# Shaping a nanobody against the helical face of an HPt domain

A binder for this site had to cover a strip of leucine, methionine and phenylalanine side chains bordered by both acidic and basic residues. Burying such a strip means fitting its shape while leaving the nearby charges either paired or in water. The target was an HPt domain-containing protein from Wenzhouxiangellaceae, possibly represented here by a single domain, and the binder was a 124-residue nanobody (VHH). All structures were computed, and every statement about binding reflects a model's assessment of the interface rather than a measurement.

Target sequence: MTKPLLCPSQLAEIRALEKVRPGFPEQMLALFGEAARESLDGCFGAWLSEDGPQLQSFAHRLKGTAASFGALELRQKAERLEIDAGRETPIERQRLTDIEQTIEATRQAYADWLSRT

Starting nanobody: QVQLVESGGGLVQPGGSLRLSCAASGFTLDDVIMAWFRQAPGKEREGVSWLDLGDGRTTYVDSVKDRFTISRHNANNTVYLQMNMLKPEDTAIYYCAAYAFRRSPSGFGFEVYWGQGTQVTVSS

Backbone model:
Amino acid sequence: MTKPLLCPSQLAEIRALEKVRPGFPEQMLALFGEAARESLDGCFGAWLSEDGPQLQSFAHRLKGTAASFGALELRQKAERLEIDAGRETPIERQRLTDIEQTIEATRQAYADWLSRT
Amino acid sequence: QVQLVESGGGLVQPGGSLRLSCAASGFTLDDVIMAWFRQAPGKEREGVSWLDLGDGRTTYVDSVKDRFTISRHNANNTVYLQMNMLKPEDTAIYYCAAYAFRRSPSGFGFEVYWGQGTQVTVSS
């Protein structure tokens, strides 16, 4: 049984709000893409600079963005990164590229969901 | 801190009217959707009405359409639900909810706040 990338109940809530705010699901996708990219770029910059506190700060931002969007897998990865950055655990570049891939998979899953409904 | 406080519930006969109030505090009502939900005994909480505070747009579930009206007080942070033509099946705890959308230097946020509820009972 595979974990969903997106929370089904939160997707339903986003869709329900379209009745009072036209275009809301599309707006949420655009906001997610912008915010996730900014946070990810921040994570890479902090990682390159070996700035653990700054990496923790950007991971925290990414976690919040994921939570607001119902991005379950991304939220979990961002939370782990936040914890590890706070402990000054050595962090491999692969952690950040994996998060980047998860962001894109999440964005695509949402776009697919929009096209079906 | 954000608080939503409902009032105006009570006992009313079928066909009667009640007006619920929701006093909101602890946030600026710039980009907020206000909503009323209800939960009857043994049932899941269901949405009843929504009001977008930004443009004034409203919507209602079919079962209350043309009987309930959601509105706001222009001078304060109070949202109302006027309930007319009440039926026994409208009996429930009614909850005020707020969907608050936020952008900040630290990121994007979407939060849902709930009141504690007010009882509405429609019975002869």
């Amino acid at each position: 049984m595979t974990k969903p990338l997106l929370c089904p109940s939160q997707l339903a809530e986003i869709r329900a709000l379209e009745k009072v705010r036209p275009g809301f699901p599309e707006q949420m996708l655009a906001l997610f893409g912008e915010a996730a990219r900014e946070s990810l770029d921040g994570c890479f910059g902090a990682w390159l600079s070996e700035d653990g506190p700054q990496l923790q700060s950007f991971a925290h931002r990414l976690k919040g963005t994921a939570a607001s969007f119902g991005a379950l897998e991304l939220r979990q990865k961002a939370e782990r990164l936040e914890i590890d950055a706070g402990r000054e655990t050595p962090i491999e570049r692969q952690r950040l590229t994996d998060i980047e891939q998860t962001i894109e998979a999440t964005r695509q899953a949402y776009a697919d969901w929009l096209s079906r409904t | 801190q954000v608080q939503l406080v409902e009032s105006g519930g009570g006992l009313v006969q079928p066909g009667g009217s009640l007006r619920l109030s929701c006093a909101a505090s602890g946030f600026t009502l710039d980009d907020v959707i206000m909503a009323w939900f209800r939960q009857a005994p043994g049932k899941e909480r269901e949405g009843v009405s929504w009001l977008d505070l930004g443009d004034g747009r409203t919507t209602y579930v079919d079962s209350v359409k043309d009987r309930f009206t959601i509105s706001r007080h222009n001078a304060n942070n109070t949202v109302y639900l006027q309930m007319n033509m009440l039926k026994p099946e409208d009996t429930a705890i009614y909850y005020c909810a707020a969907y608050a959308f936020r952008r900040s230097p630290s990121g994007f946020g979407f939060e849902v706040y709930w009141g504690q509820g007010t009882q509405v009972t429609v019975s002869s």

Residues were numbered sequentially along each chain, not by an antibody scheme. In the starting model, the binder's D31 (CDR1) and D52 (CDR2) formed salt bridges with target R21, while its I33, W50 and R57 lay against the stretch from L17 to P22. CDR3 placed Y99, F101, F108 and F110 along the nonpolar strip, and its R103 paired with target E34. Each mutant was made from, and compared with, the baseline, meaning the best design up to that point.

## CDR3 and CDR1 beside target L17 and R21

Y99→I, in CDR3, lowered predicted affinity. The binder's tyrosine had hydrogen-bonded to target E13 and rested against L17. Isoleucine is nonpolar but shorter and has no hydroxyl, so it may have been a poor substitute, although the mutant could not be docked reliably enough to read its contacts.

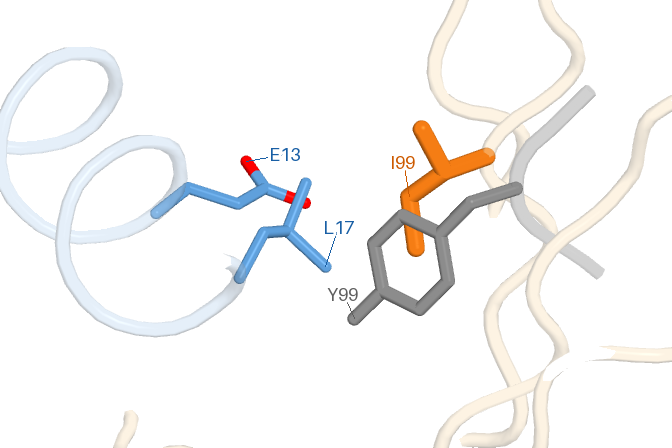
Y99→I near target E13 and L17, with the old side chain in gray, the new one in orange and target residues in blue. Each close-up shows one of several predicted models, with close polar atoms joined by dashes; a bond that most other predictions lack is treated as absent in the text.

The CDR1 swap D31→E was predicted to be damaging. Aspartate had formed a salt bridge with target R21, and glutamate kept the charge while adding a methylene. The new complex was uncertain, so a need for the shorter reach remained an inference.

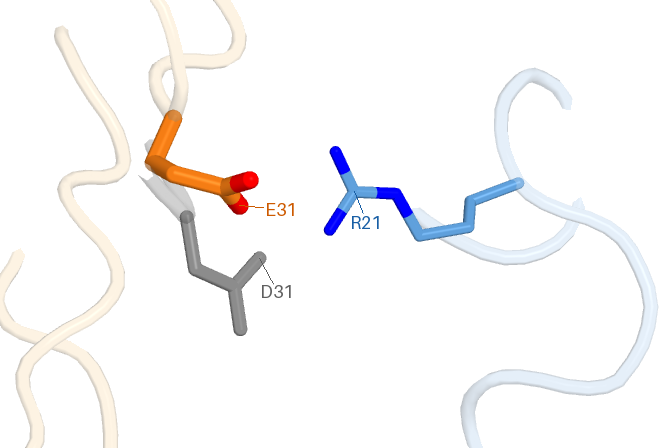
D31→E beside target R21.

With Y99→E, predicted affinity fell. The swap put a carboxylate where the ring had met target L17 and the hydroxyl had met E13. An acid would be expected to suit neither neighbor, but no dependable binding mode emerged to confirm this.

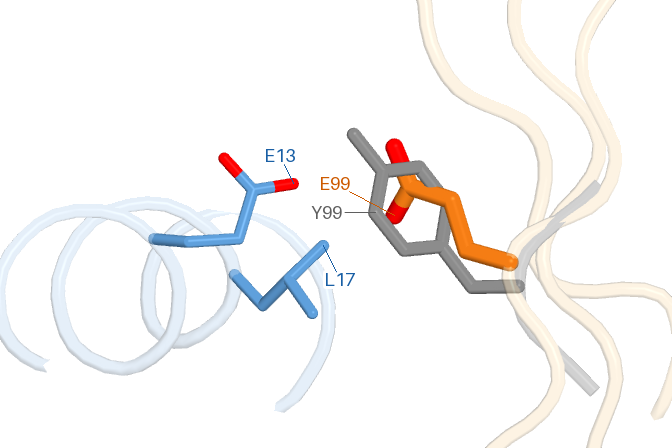
Y99→E near target E13 and L17, with the mutant overlaid on the earlier design's pose.

Y99→L was also predicted to be damaging, and its placement on the target was again unresolved. Leucine could in principle have packed against target L17, but it could not have replaced the hydrogen bond to E13. Together with isoleucine, it suggested that nonpolar character alone was insufficient here. The starting design remained the baseline.

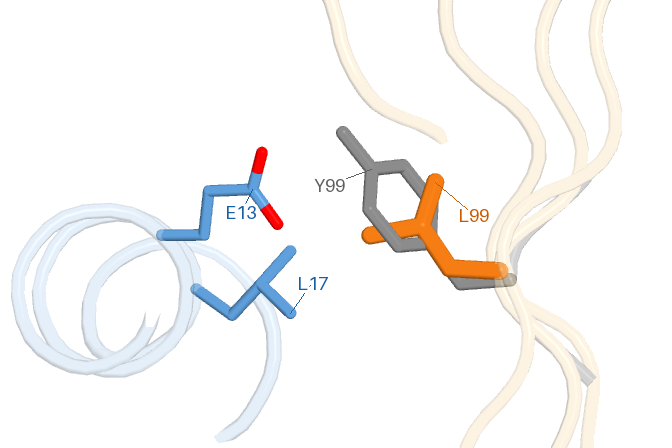
Y99→L shown with target E13 and L17.

## CDR3 along the target helices

G109→R raised predicted affinity and became the baseline. The binder's glycine had only grazed target S68, whereas arginine lay against G64. A glycine in a helix leaves an exposed patch that a long side chain can cover, which may explain the gain. Neighboring contacts changed too: binder F101 picked up target M28 and L31, while F108 lost M28 and F110 lost L17. The benefit could therefore have come partly from a resettling of the loop.

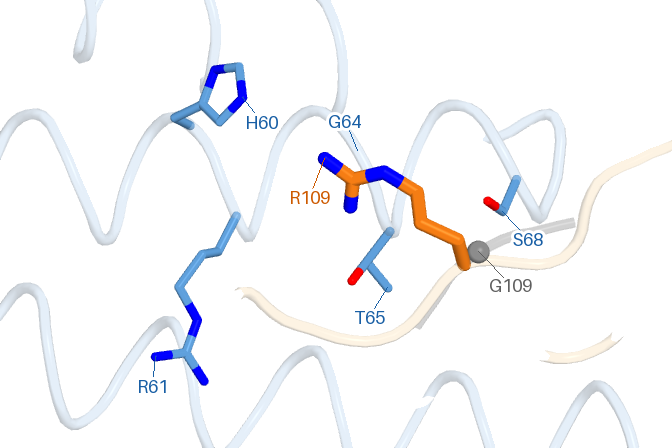
G109→R alongside target H60, R61, G64, T65 and S68.

Predicted affinity fell for Y99→A + F101→Y, which gave no trustworthy complex. In the baseline, binder Y99 had contacted target L17, and F101 had lain among F24, M28 and L31. Alanine removed the first ring, and tyrosine brought a hydroxyl toward nonpolar surroundings. Either could have been costly, and their effects could not be separated.

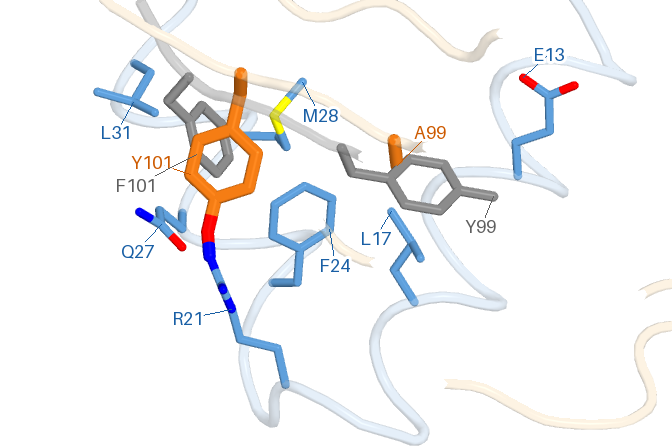
Y99→A + F101→Y with target E13, L17, R21, F24, Q27, M28 and L31.

S104→D + S106→R was predicted to be advantageous, and both swaps were carried forward. Binder position 104 had no persistent target contact before or after. Serine 106 had brushed target R61, and the arginine only brushed H60 and R61. Elsewhere, binder F108 gained a backbone hydrogen bond to target T65, and F110 regained L17. An indirect effect on the loop's conformation was plausible, but neither swap could be credited alone.

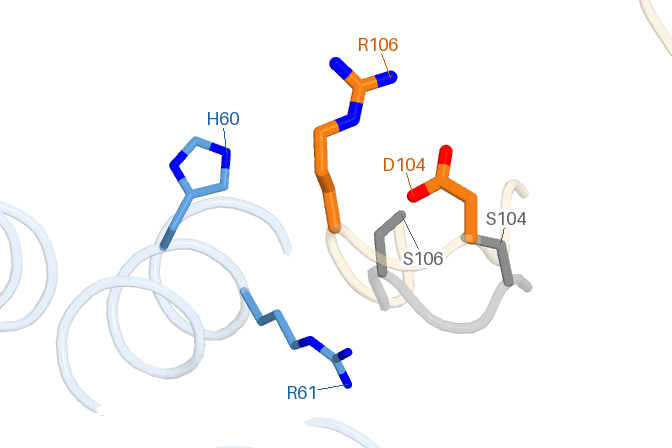
S104→D + S106→R near target H60 and R61.

Predicted affinity rose again with P105→R, which joined the baseline. The binder's proline had been in marginal contact with target R61, and arginine was similarly marginal to H60 and R61. These contacts did not explain the gain, particularly with a positive charge placed near another. Removing proline's backbone constraint may have helped the loop settle.

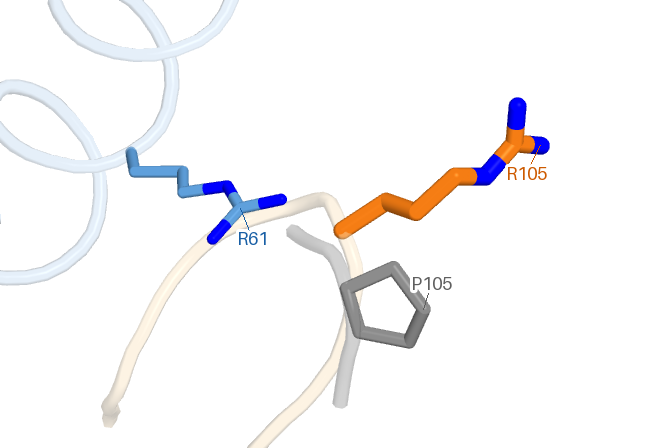
P105→R next to target R61.

R103→L was predicted to be damaging and was not kept. By this stage, binder R103 formed its salt bridge with target E38. Leucine instead packed against E34 and A35, and this nonpolar contact apparently did not make up for the lost charge pair.

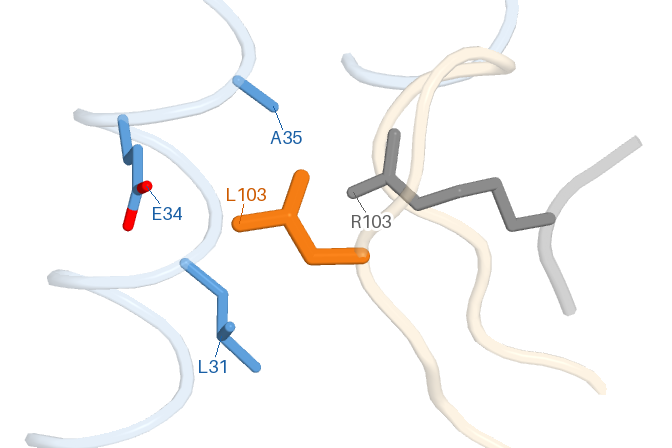
R103→L with target L31, E34 and A35, the old binder being overlaid on the new pose.

## The R21 loop and the nonpolar strip

D31→Y caused a large fall in predicted affinity. The binder's tyrosine still lay against target R21, but the aspartate's salt bridge was gone. Aromatic rings often pair well with arginine, yet here a ring seemed a poor replacement for a compact negative charge.

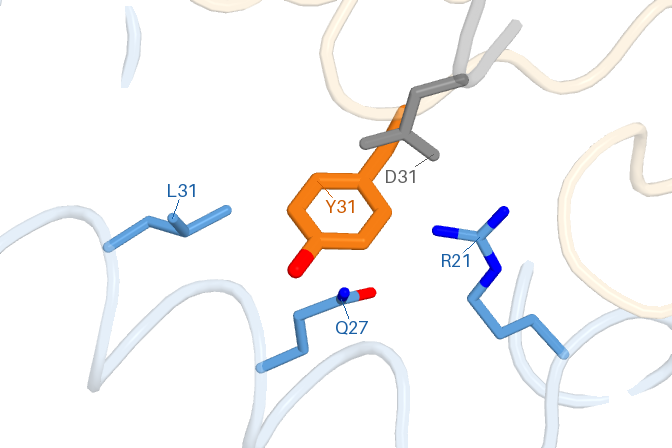
D31→Y among target R21, Q27 and L31.

Predicted affinity also dropped sharply with F110→L. The binder's phenylalanine had packed against target L17, F24 and M28 while its backbone hydrogen-bonded to S68. Leucine kept only the backbone bond, and the nanobody shifted on the target. Binder F101 gained R21 but lost M28, and F108 lost A35 and F69. The ring at 110 thus appeared both to fill the nonpolar surface and to hold its neighbors in position.

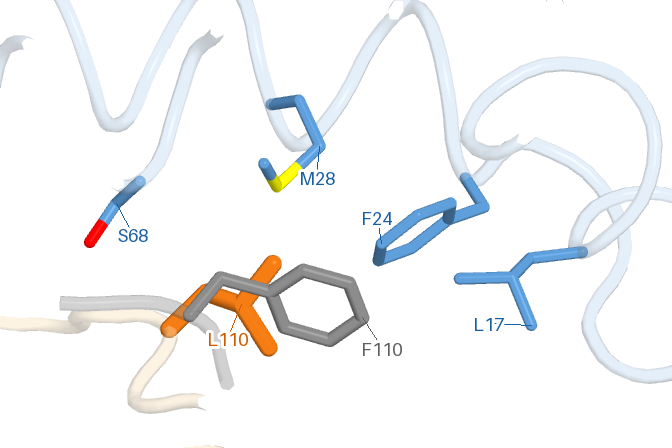
F110→L with target L17, F24, M28 and S68.

D31→R was predicted to be severely damaging. In place of the salt bridge, the binder's arginine made only glancing contact with target R21, and binder R109 lost its contact with G64. Repulsion between like charges was a likely contributor. With glutamate and tyrosine also unfavorable, the position appeared to need both aspartate's charge and its short length.

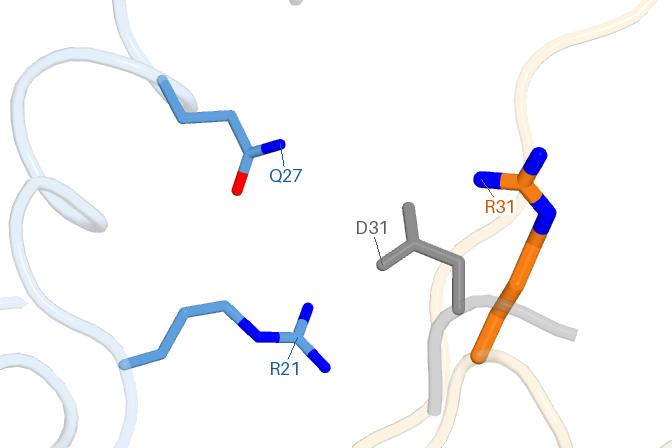
D31→R near target R21 and Q27.

## The CDR3 tip and base

The pair R103→L + F108→L lowered predicted affinity. Binder position 103 gave up its salt bridge with target E38 and made no lasting contact instead. At 108, leucine kept the phenylalanine's contacts with L31 and F69 but lost A35 and the backbone hydrogen bond to T65. Binder R105 gained a backbone hydrogen bond to R61, while F101 lost L31 and R109 lost G64. Because R103→L had been unfavorable by itself, the cost of F108→L remained unclear.

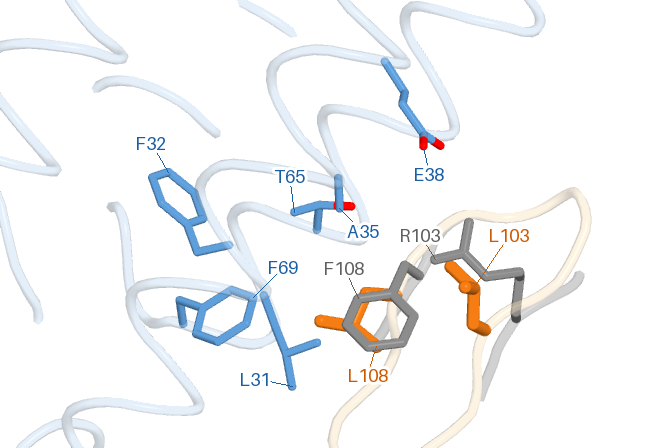
R103→L + F108→L with target L31, F32, A35, E38, T65 and F69.

For E111→T, predicted affinity fell steeply. Neither side chain at this binder position held a stable contact with the target, so the interface offered no explanation. Glutamate may have supported the shape of CDR3 or offset its many arginines, but this was conjecture.

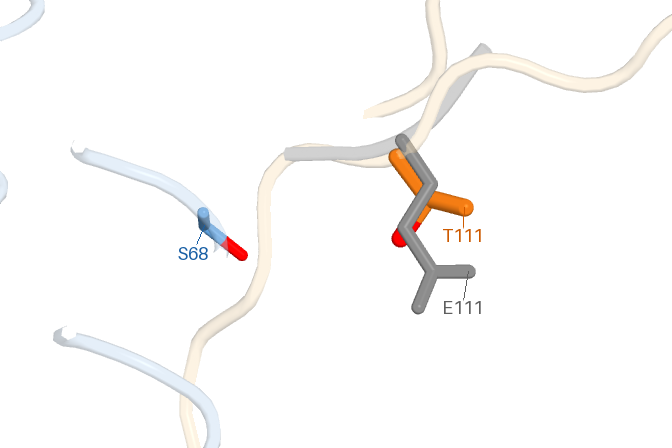
E111→T shown with target S68.

Y99→V was predicted to be highly damaging. Valine touched target L17 as tyrosine had, but the nanobody moved. Binder D31 lost its salt bridge with R21, and I33 lost L17 and V20. New contacts from binder F37 to V20, W50 to R21 and F110 to I14 apparently did not compensate. Consistent with the other replacements at 99, this suggested that the large tyrosine ring helped set the binding orientation.

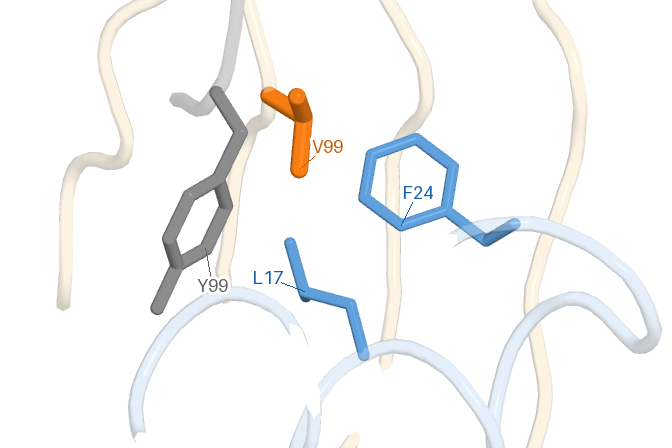
Y99→V beside target L17 and F24.

## The resulting interface

The best design carried S104→D + P105→R + S106→R + G109→R, all in CDR3. Its predicted affinity was far above that of the starting nanobody, and its interface was modelled with confidence.

Final nanobody: QVQLVESGGGLVQPGGSLRLSCAASGFTLDDVIMAWFRQAPGKEREGVSWLDLGDGRTTYVDSVKDRFTISRHNANNTVYLQMNMLKPEDTAIYYCAAYAFRRDRRGFRFEVYWGQGTQVTVSS

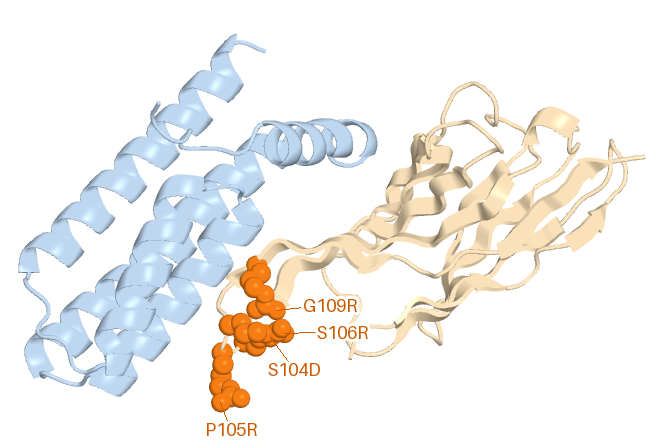
The whole final complex, with the target in pale blue, the binder in pale orange and side chains that differ from the start as orange spheres.

The predictions favored a binder with aromatic rings on the nonpolar strip and matched charges at its ends. Binder Y99 covered target L17, F110 covered L17, F24 and M28, F101 covered F24, M28 and L31, and F108 covered L31, A35 and F69. Backbone hydrogen bonds from F108 to T65 and F110 to S68 completed this surface. The evidence for keeping the rings was direct at 99 and 110, whereas 101 and 108 were changed only in pairs.

At one end, the models favored aspartate at binder position 31 against target R21, alongside the untested D52, I33, W50, R57 and T59 around K19 to P22. At the other, they favored arginine at 103 against E38. The gains came at the margin, from arginine at 109 over target G64 and S68 and from the charged D104, R105 and R106 segment, which made little direct contact. The changes to avoid, according to the predictions, were smaller side chains at 99 or 110, a longer, aromatic or positive residue at 31, leucine at 103, and threonine in place of E111, even though that glutamate had no steady target partner.